The target is a LysR family transcriptional regulator from Psychrobacter, possibly a single domain of it, with the sequence: MLDELIKIDIKTLRSFMAIVECQGVTAAQSRLNVTTSVISGHLTHLEDRLGMTLCHRGRAGFKLTEDGAAVYEACLSFTEAVASFQHQLHYIRQLDSVRGGHIRLCLIDQMPTLFL

The binder is a nanobody, which starts as: QVQLVESGGGPVEAGGSLRLSCAASGRNINLYAFAWFRQAPGKEREFLSVLRWSDGSTSIADSVKGRFTMSRDPAKITVYLQMNGLKPEDTAVYYCAAALGLVDRDNYDSKTFRDWGQGTQVTVSS

Predicted starting complex, target first:
């Protein structure tokens, strides 16, 4: 499972989510602080990897395909799961700080257990 | 992904009026379209109306055009269905639903809406 996740380039997911939330590649540029060329490349790479077309330009501007809407909803679920995981790690770090950092030292490197 | 809670249903006499409410919560509400459906016993869910949150634009099914109106209150993050001239055949469970509003759709099929409320019963007595 994690090996499959490592194959997904998170930058391309981040760019796609920004395109949707800002409703266009040009609009996403300031949010991501990269060129439209970079953002368009990320979208193309993601589409190639998924074998899907996610976006197109319609007469009323930026539009999603049905696949694009489904992938965006999956991205929302993914970010919620990551946020939950990060919250659990922050809670563990707070417990480690209360216990004087013992857990952190055991997980990160082989420093002496004397800390702080 | 949007949580939806309907309210305002209940019994009403034929010719009467009701206003249904659907309170929405979640992130990125402005990307969503909100719809009203209804389901009478033994029937398929029927599309009634849709509102795109970003600009408030609406579309109403021909079957209820002139009697039903959809609107929103941006401050309360709520959509409404105003139902006038109610008939016994309007008796159904009324559902609020949400989908991403950036997709061009010619038809509003219940299968394209991913977030649903639990529904509110409307009963029109003759």
């Amino acid at each position: 499972m994690l090996d499959e996740l490592i194959k997904i380039d998170i930058k391309t997911l981040r760019s796609f989510m920004a395109i949707v939330e800002c409703q266009g590649v040009t609009a996403a540029q300031s949010r991501l602080n990269v060129t439209t060329s970079v953002i368009s490349g990320h979208l193309t790479h993601l589409e190639d990897r998924l074998g899907m077309t996610l976006c197109h330009r319609g007469r009323a501007g930026f539009k999603l395909t049905e696949d694009g809407a489904a992938v965006y909803e999956a991205c929302l679920s993914f970010t919620e799961a990551v946020a939950s995981f990060q919250h659990q790690l922050h809670y563990i770090r707070q417990l480690d700080s209360v216990r004087g950092g013992h857990i952190r030292l055991c997980l990160i490197d082989q420093m002496p257990t004397l800390f702080l | 992904q949007v949580q939806l809670v309907e309210s305002g249903g209940g019994p009403v006499e034929a010719g009467g009026s009701l206003r249904l409410s659907c309170a929405a919560s979640g992130r990125n509400i402005n990307l969503y379209a909100f719809a009203w459906f209804r389901q009478a016993p033994g029937k398929e869910r029927e599309f009634l109306s849709v509102l795109r949150w970003s600009d408030g634009s609406t579309s109403i099914a021909d079957s209820v055009k002139g009697r039903f109106t959809m609107s929103r209150d941006p401050a309360k993050i709520t959509v409404y269905l105003q139902m006038n001239g109610l008939k016994p055949e309007d008796t159904a469970v009324y559902y609020c639903a949400a989908a991403l509003g950036l997709v061009d759709r010619d038809n509003y099929d219940s299968k394209t809406f991913r977030d649903w409320g639990q529904g509110t019963q409307v009963t029109v007595s003759s």

Both chains are numbered sequentially, without an antibody numbering scheme. The site on the target combines a strand (Phe62, Lys63, Leu64), a helical face bearing Ala69, Tyr72 and Leu76, and the loop residue Gln23. Glu21, Glu66, Glu73 and Glu80 make it largely acidic. The nanobody meets it mainly through CDR1 and CDR3. All structures and binding outcomes described here come from a structure prediction model and are not measurements.

The first trial makes two CDR3 edits, p.Leu102Asn + p.Arg114Tyr. Leu102 rests against target Gln23, Phe62 and Leu64, with a backbone hydrogen bond to Leu64, while Arg114 lies against target Ala70 and Glu73. The design ranks better and becomes the current lead. Asn102 keeps the backbone bond, touches target Lys63, and hydrogen-bonds to Gln23 and the Phe62 backbone. Tyr114 retains the arginine's partners, and binder Asp104 gains a backbone bond to target Leu64, although binder Gln1, Leu100 and Val103 lose some contact. An amide may suit the strand's polar edge better than leucine, but neither edit is isolated.

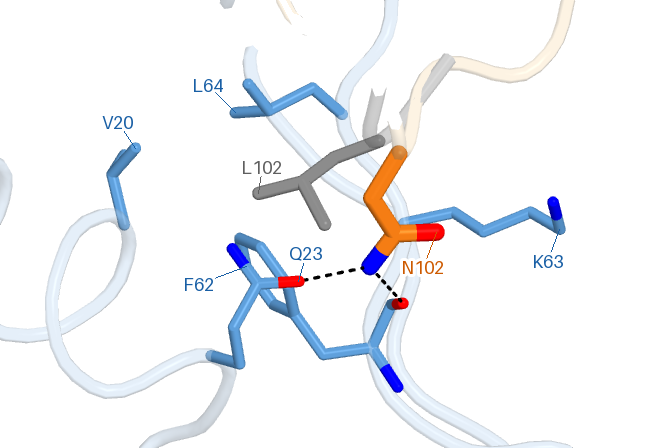
The p.Leu102Asn edit, with the old side chain in gray, the new in orange, and target Val20, Gln23, Phe62, Lys63 and Leu64 in blue. Throughout, dashed lines are the polar contacts of just the one model drawn; the discussion ignores those that don't recur across predictions.

Next, p.Asn102Glu replaces the amide that bonds to target Gln23 and the Phe62 backbone. This is a far poorer predicted binder, with no reliable placement on the target. Glutamate is longer, charged and unable to donate a side-chain hydrogen bond, any of which could spoil the fit.

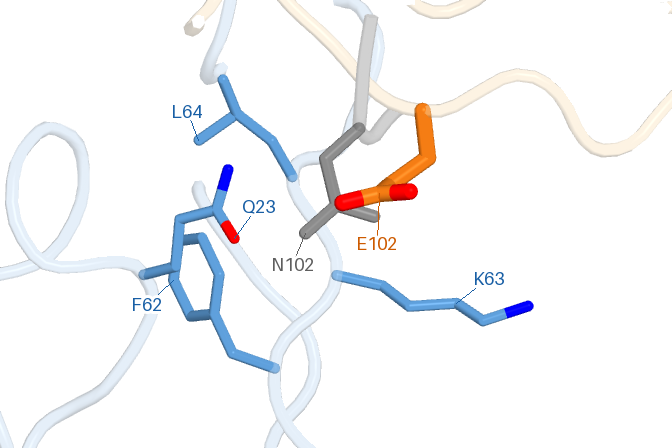
The p.Asn102Glu edit beside target Gln23, Phe62, Lys63 and Leu64.

In p.Thr112Ile + p.Asp115Tyr, both in CDR3, the threonine has no steady target contact and the aspartate sits near the like charge of target Glu73. The pair ranks far worse and is discarded. No dependable complex emerges, so contacts cannot show which edit is responsible.

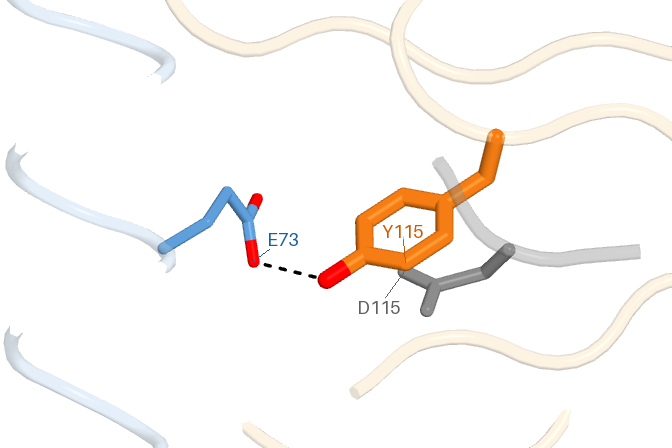
The p.Asp115Tyr edit beside target Glu73.

The CDR1 edits p.Leu31Lys + p.Tyr32Arg replace a leucine lying against target Glu21 and Gln23 and a tyrosine that only grazes Tyr72, Glu73 and Leu76. The modelled interaction gets much weaker, and the binder's position becomes uncertain. Positive charges might seem suited to nearby glutamates, but they apparently cannot replace the shape or nonpolar surface of the original pair.

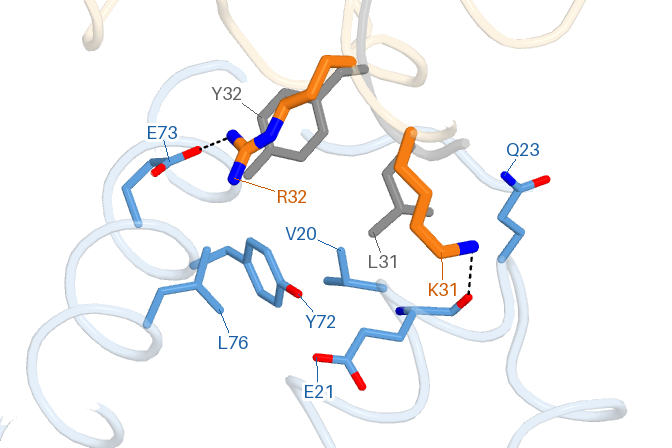
The p.Leu31Lys + p.Tyr32Arg edits near target Glu21, Gln23, Tyr72 and Glu73.

With p.Asn30Asp + p.Asp115Tyr, a CDR1 asparagine that has no stable contact changes along with the aspartate near target Glu73. The result ranks better, and both edits enter the current lead. Tyr115 lies against target Glu73 and hydrogen-bonds to it, binder Tyr32 also settles against that glutamate, and Asp30 makes no steady contact. Exchanging a repelling charge for a hydrogen-bond donor is a plausible benefit. Because the same tyrosine fares badly alongside Ile112, either that isoleucine is harmful or Asp30 helps in a way the contacts do not reveal.

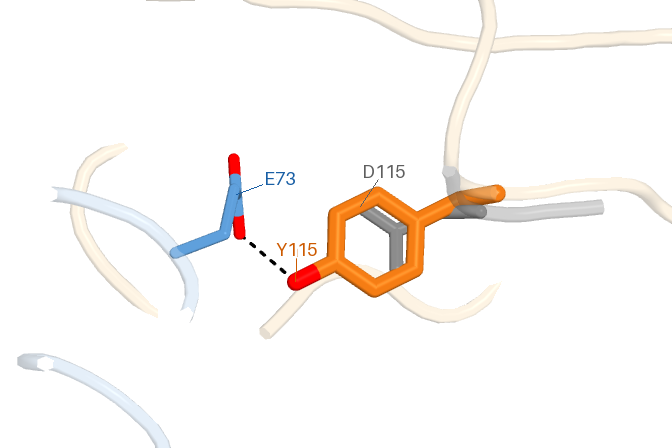
Target Glu73 with the p.Asp115Tyr edit.

The edit p.Asn102Trp enlarges a residue that, in the current lead, touches target Leu64 and pairs with its backbone. The design ranks worse. Tryptophan preserves the backbone bond but leans on target Gln23 in place of Leu64, suggesting that a large ring can be accommodated yet fits less well than the small amide.

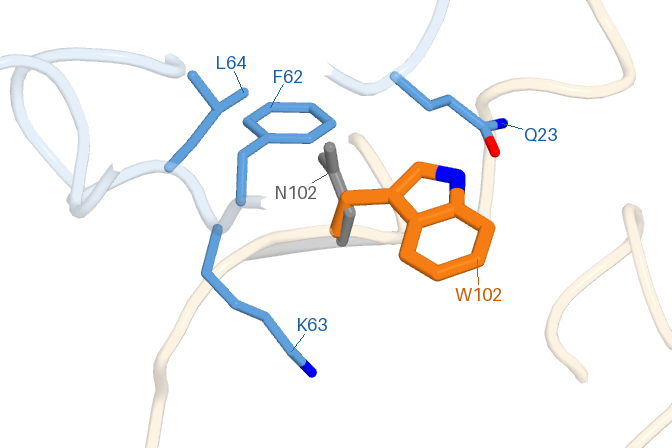
The p.Asn102Trp edit among target Gln23, Phe62, Lys63 and Leu64.

In p.Asn28Leu + p.Asn102Trp, the same change beside target Leu64 is joined by one at CDR1 Asn28, which hydrogen-bonds to target Glu21 and Tyr72. This too is a poorer predicted binder than the current lead. Leu28 still touches Glu21 but cannot make those bonds, while Trp102 both touches and hydrogen-bonds to target Gln23. New contacts from binder Leu100 to target Leu64 and from binder Thr112 to target Glu66 seem insufficient to offset the lost amides.

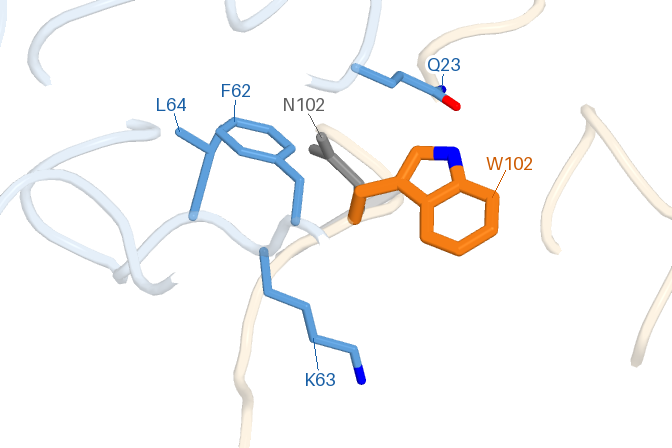
Target Gln23, Phe62, Lys63 and Leu64 around the p.Asn102Trp edit.

The trial p.Asn102Thr + p.Tyr114Lys alters the asparagine paired with target Leu64 and the tyrosine now resting on target Ala69 and Glu73. It ranks far worse and yields no trustworthy arrangement. Threonine branches close to the backbone and may disturb the pairing, while lysine lacks a broad ring to lay against the helix.

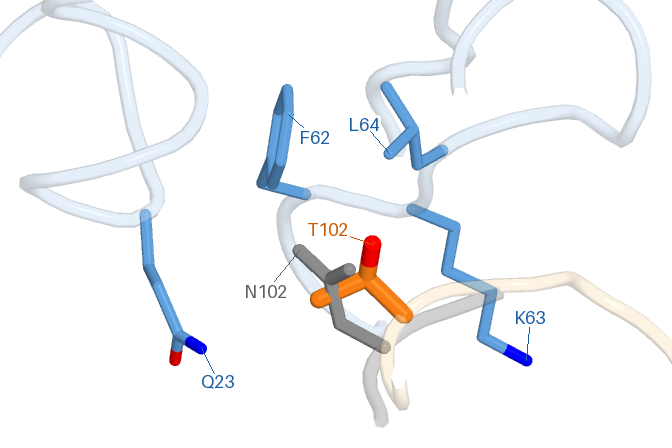
The p.Asn102Thr edit beside target Gln23, Phe62, Lys63 and Leu64.

The same contacts, with target Leu64 and with Ala69 and Glu73, are involved in p.Asn102Ile + p.Tyr114Arg. The modelled interaction becomes far weaker, leaving the geometry unresolved. Arginine is compatible with the starting complex, which casts some suspicion on the branched, nonpolar isoleucine, though the effects cannot be separated.

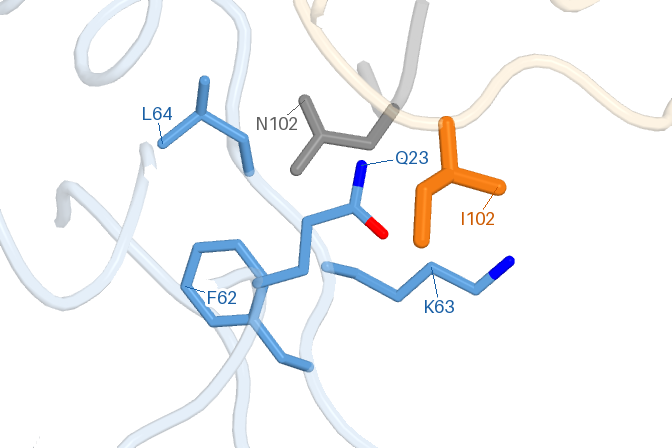
The p.Asn102Ile edit with target Gln23, Phe62, Lys63 and Leu64.

Two hydrophobic CDR3 residues change in p.Leu100Trp + p.Val103Met. Leu100 sits on target Ala69 and Tyr72, and Val103 on target Leu64 and Glu66. The variant is a much poorer predicted binder and cannot be placed with confidence. Both replacements remain hydrophobic, so excess size or altered shape is the likelier difficulty.

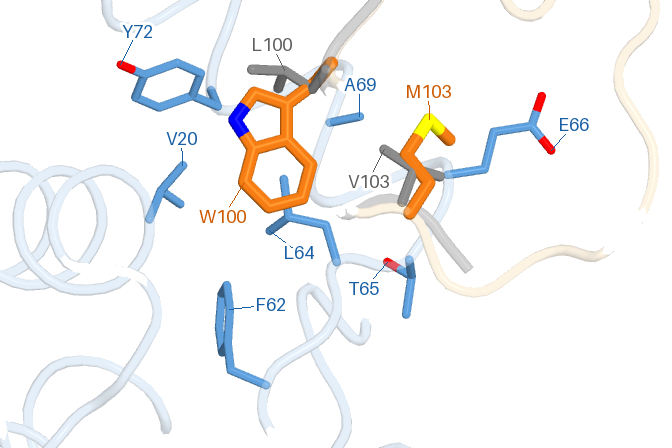
The p.Leu100Trp + p.Val103Met edits near target Leu64, Glu66, Ala69 and Tyr72.

In p.Leu31Phe + p.Arg52Glu, the leucine touches target Glu21 and Tyr72, and the CDR2 arginine lies near the like charge of target Lys63. The design ranks far worse, with no credible bound structure. Charge reversal looks favorable in principle, so the bulkier Phe31 may fit poorly, or Arg52 may have a role that its target contacts do not show.

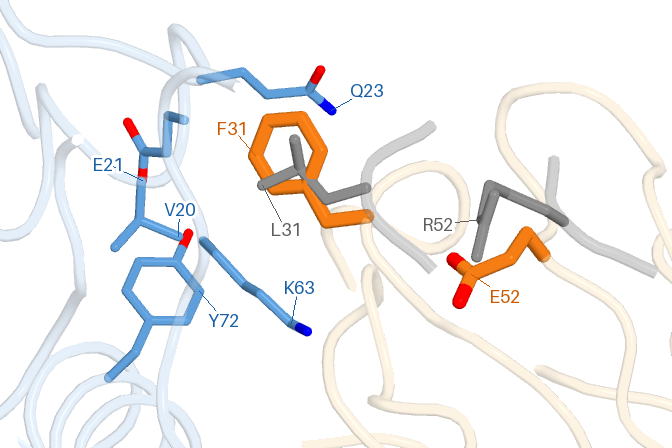
The p.Leu31Phe + p.Arg52Glu edits near target Glu21, Gln23, Lys63 and Tyr72.

The pair p.Leu31Asn + p.Leu100Met replaces two leucines that share target Tyr72 and also touch Glu21 and Ala69, respectively. A much weaker modelled interaction follows, and new contacts cannot be assigned. The leucines may form a nonpolar patch at the target's ring that a polar amide and a flexible methionine fail to reproduce.

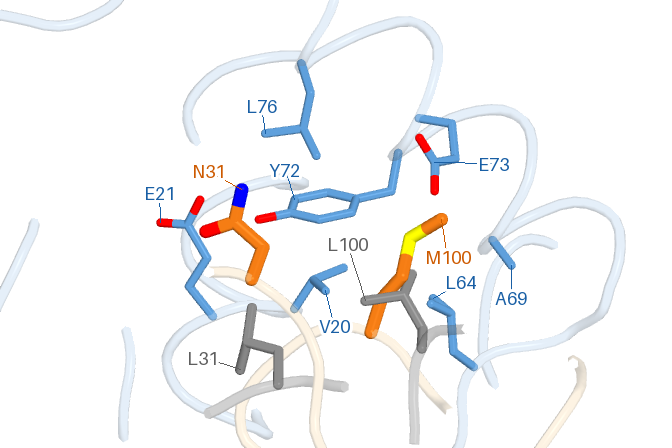
The p.Leu31Asn + p.Leu100Met edits near target Glu21, Ala69, Tyr72 and Glu73.

With p.Asn102Phe + p.Tyr115Asp, the edits fall on the asparagine beside target Leu64 and the tyrosine bonded to target Glu73. This design ranks far worse and has no well-defined position on the target. Returning a negative charge to the vicinity of Glu73 probably hurts, and the loss of the amide may add to the cost.

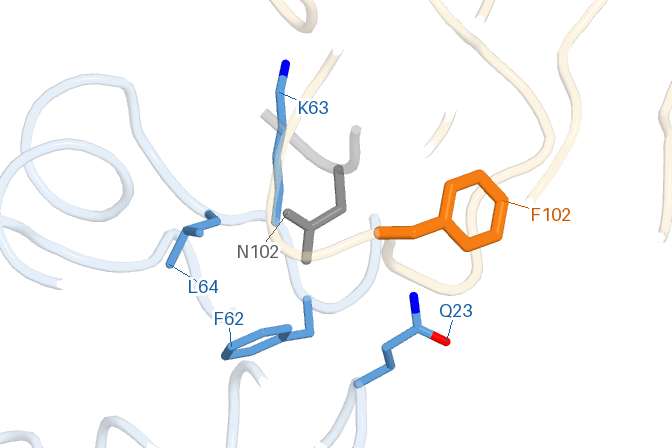
The p.Asn102Phe edit beside target Gln23, Phe62, Lys63 and Leu64.

In p.Asn102Pro + p.Tyr114Lys, the old residues supply backbone pairing with target Leu64 and ring contact with target Ala69 and Glu73. Predicted binding is far poorer, and the complex is too uncertain to interpret. Proline restricts the backbone and lacks an amide hydrogen, which could disrupt the pairing, but the lysine may also contribute.

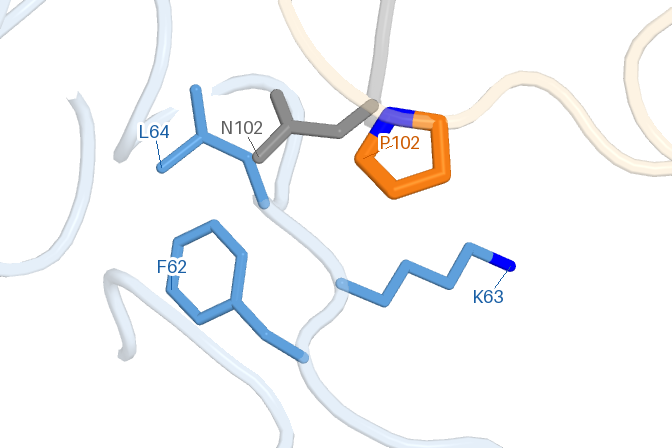
The p.Asn102Pro edit beside target Phe62, Lys63 and Leu64.

The trial p.Asn28Phe + p.Val103Met changes the asparagine bonded to target Glu21 and Tyr72 and the valine against target Leu64 and Glu66. It ranks far worse. Phe28 touches target Glu21 and Leu76 without the hydrogen bonds, and Met103 leaves target Leu64 to lie on Glu66 and Ala69. Binder Leu100 and Asn102 gain contacts along the target strand, but these apparently do not compensate for the lost bonds or the valine's compact fit.

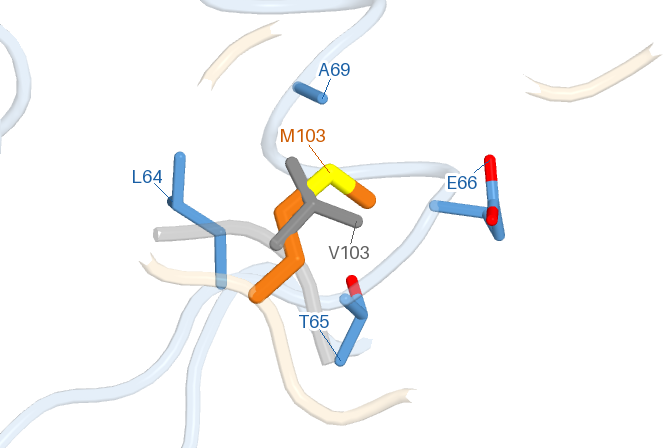
The p.Val103Met edit among target Leu64, Thr65, Glu66 and Ala69.

In p.Ala33Leu + p.Tyr115Asp, the CDR1 alanine has no persistent target contact, whereas the tyrosine touches and bonds to target Glu73. The modelled interaction gets far weaker. Asp115 again faces a like charge, and binder Tyr32 loses its packing against Glu73, although binder Gln1 gains a hydrogen bond there. Repulsion is a likely cause, but Leu33, which makes no steady contact either, could act indirectly.

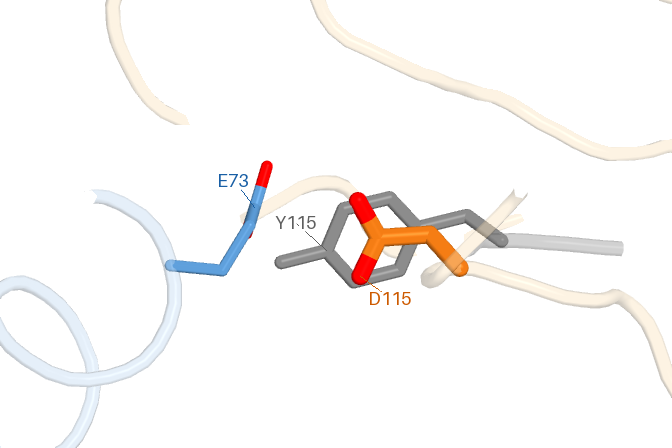
The p.Tyr115Asp edit beside target Glu73.

The edits p.Tyr32Phe + p.Asn102Gly remove the hydroxyl from a tyrosine that hydrogen-bonds to target Glu73 and the side chain from the asparagine against target Leu64. The outcome is a far poorer predicted binder with no reliable orientation. A missing donor for the glutamate, a more flexible CDR3, or both could account for it.

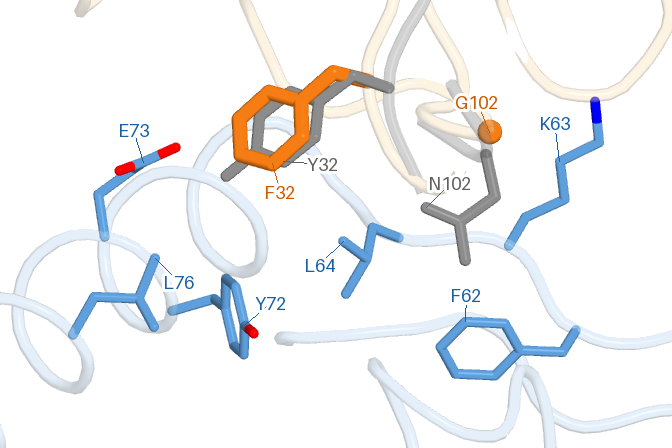
The p.Tyr32Phe + p.Asn102Gly edits near target Phe62, Leu64, Tyr72 and Glu73.

The edit p.Gly101Ala adds a methyl group to a CDR3 residue with no steady target contact. The design ranks better and becomes the current lead. Ala101 has no steady contact either. Elsewhere, binder Arg52 is no longer close to target Lys63, and binder Gln1 loses its bond to target Ser77. Direct contacts do not explain the gain, though alanine may steady the loop between Leu100 and Asn102.

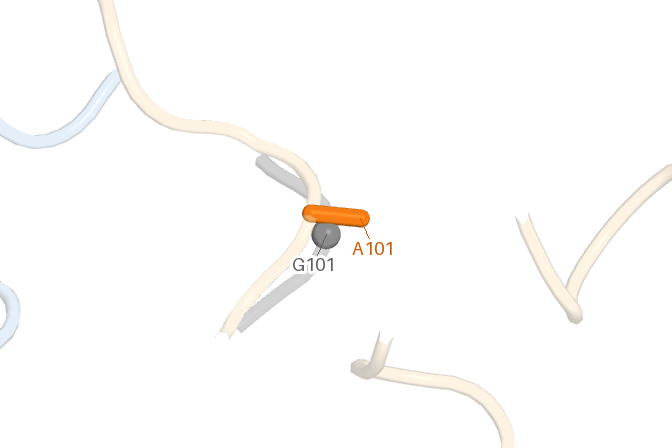
The p.Gly101Ala edit, with no target residue close enough to be drawn.

This lead is the best design overall, carrying p.Asn30Asp + p.Gly101Ala + p.Leu102Asn + p.Arg114Tyr + p.Asp115Tyr. It ranks far better than the start, and its interface is predicted with moderate confidence. Its sequence is: QVQLVESGGGPVEAGGSLRLSCAASGRNIDLYAFAWFRQAPGKEREFLSVLRWSDGSTSIADSVKGRFTMSRDPAKITVYLQMNGLKPEDTAVYYCAAALANVDRDNYDSKTFYYWGQGTQVTVSS

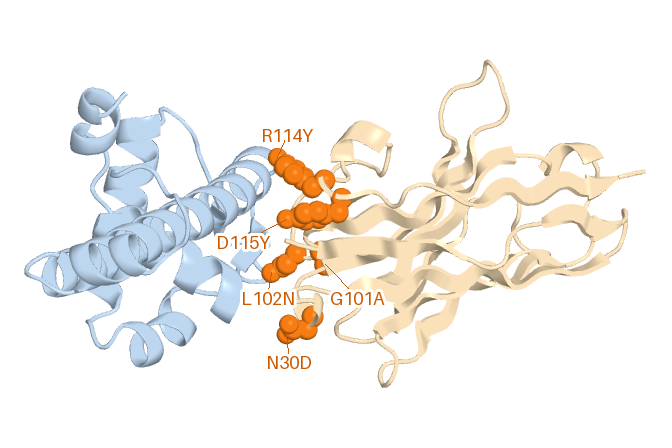
The final complex, with the target in pale blue, the binder in pale orange, and side chains that differ from the start as orange spheres.

The predictions favor a binder whose CDR3 follows the target strand. Binder Asn102 and Asp104 pair with the backbone of target Leu64, and the small, neutral amide at 102 also bonds to target Gln23 and the Phe62 backbone. Modest aliphatic side chains are favored around them, with binder Leu100 on target Ala69 and Tyr72, Val103 on target Leu64 and Glu66, and Leu31 on target Glu21 and Gln23. Alanine is preferred to glycine at binder position 101.

For the target's glutamates, the predictions favor well-placed partners. Binder Tyr32 and Tyr115 hydrogen-bond to target Glu73, with binder Tyr114 packed alongside. Binder Arg105 forms a salt bridge with target Glu66, and binder Gln1 bonds to target Glu80, though neither position is varied.

The predictions most clearly disfavor glutamate at binder position 102 and, less severely, tryptophan. With the caution due to paired edits, they also argue against an acid at 115, bulkier residues at 31, 100 and 103, hydrophobic replacements at 28, and exchanging Leu31, Tyr32 or Tyr114 for positive charges merely because the site is acidic.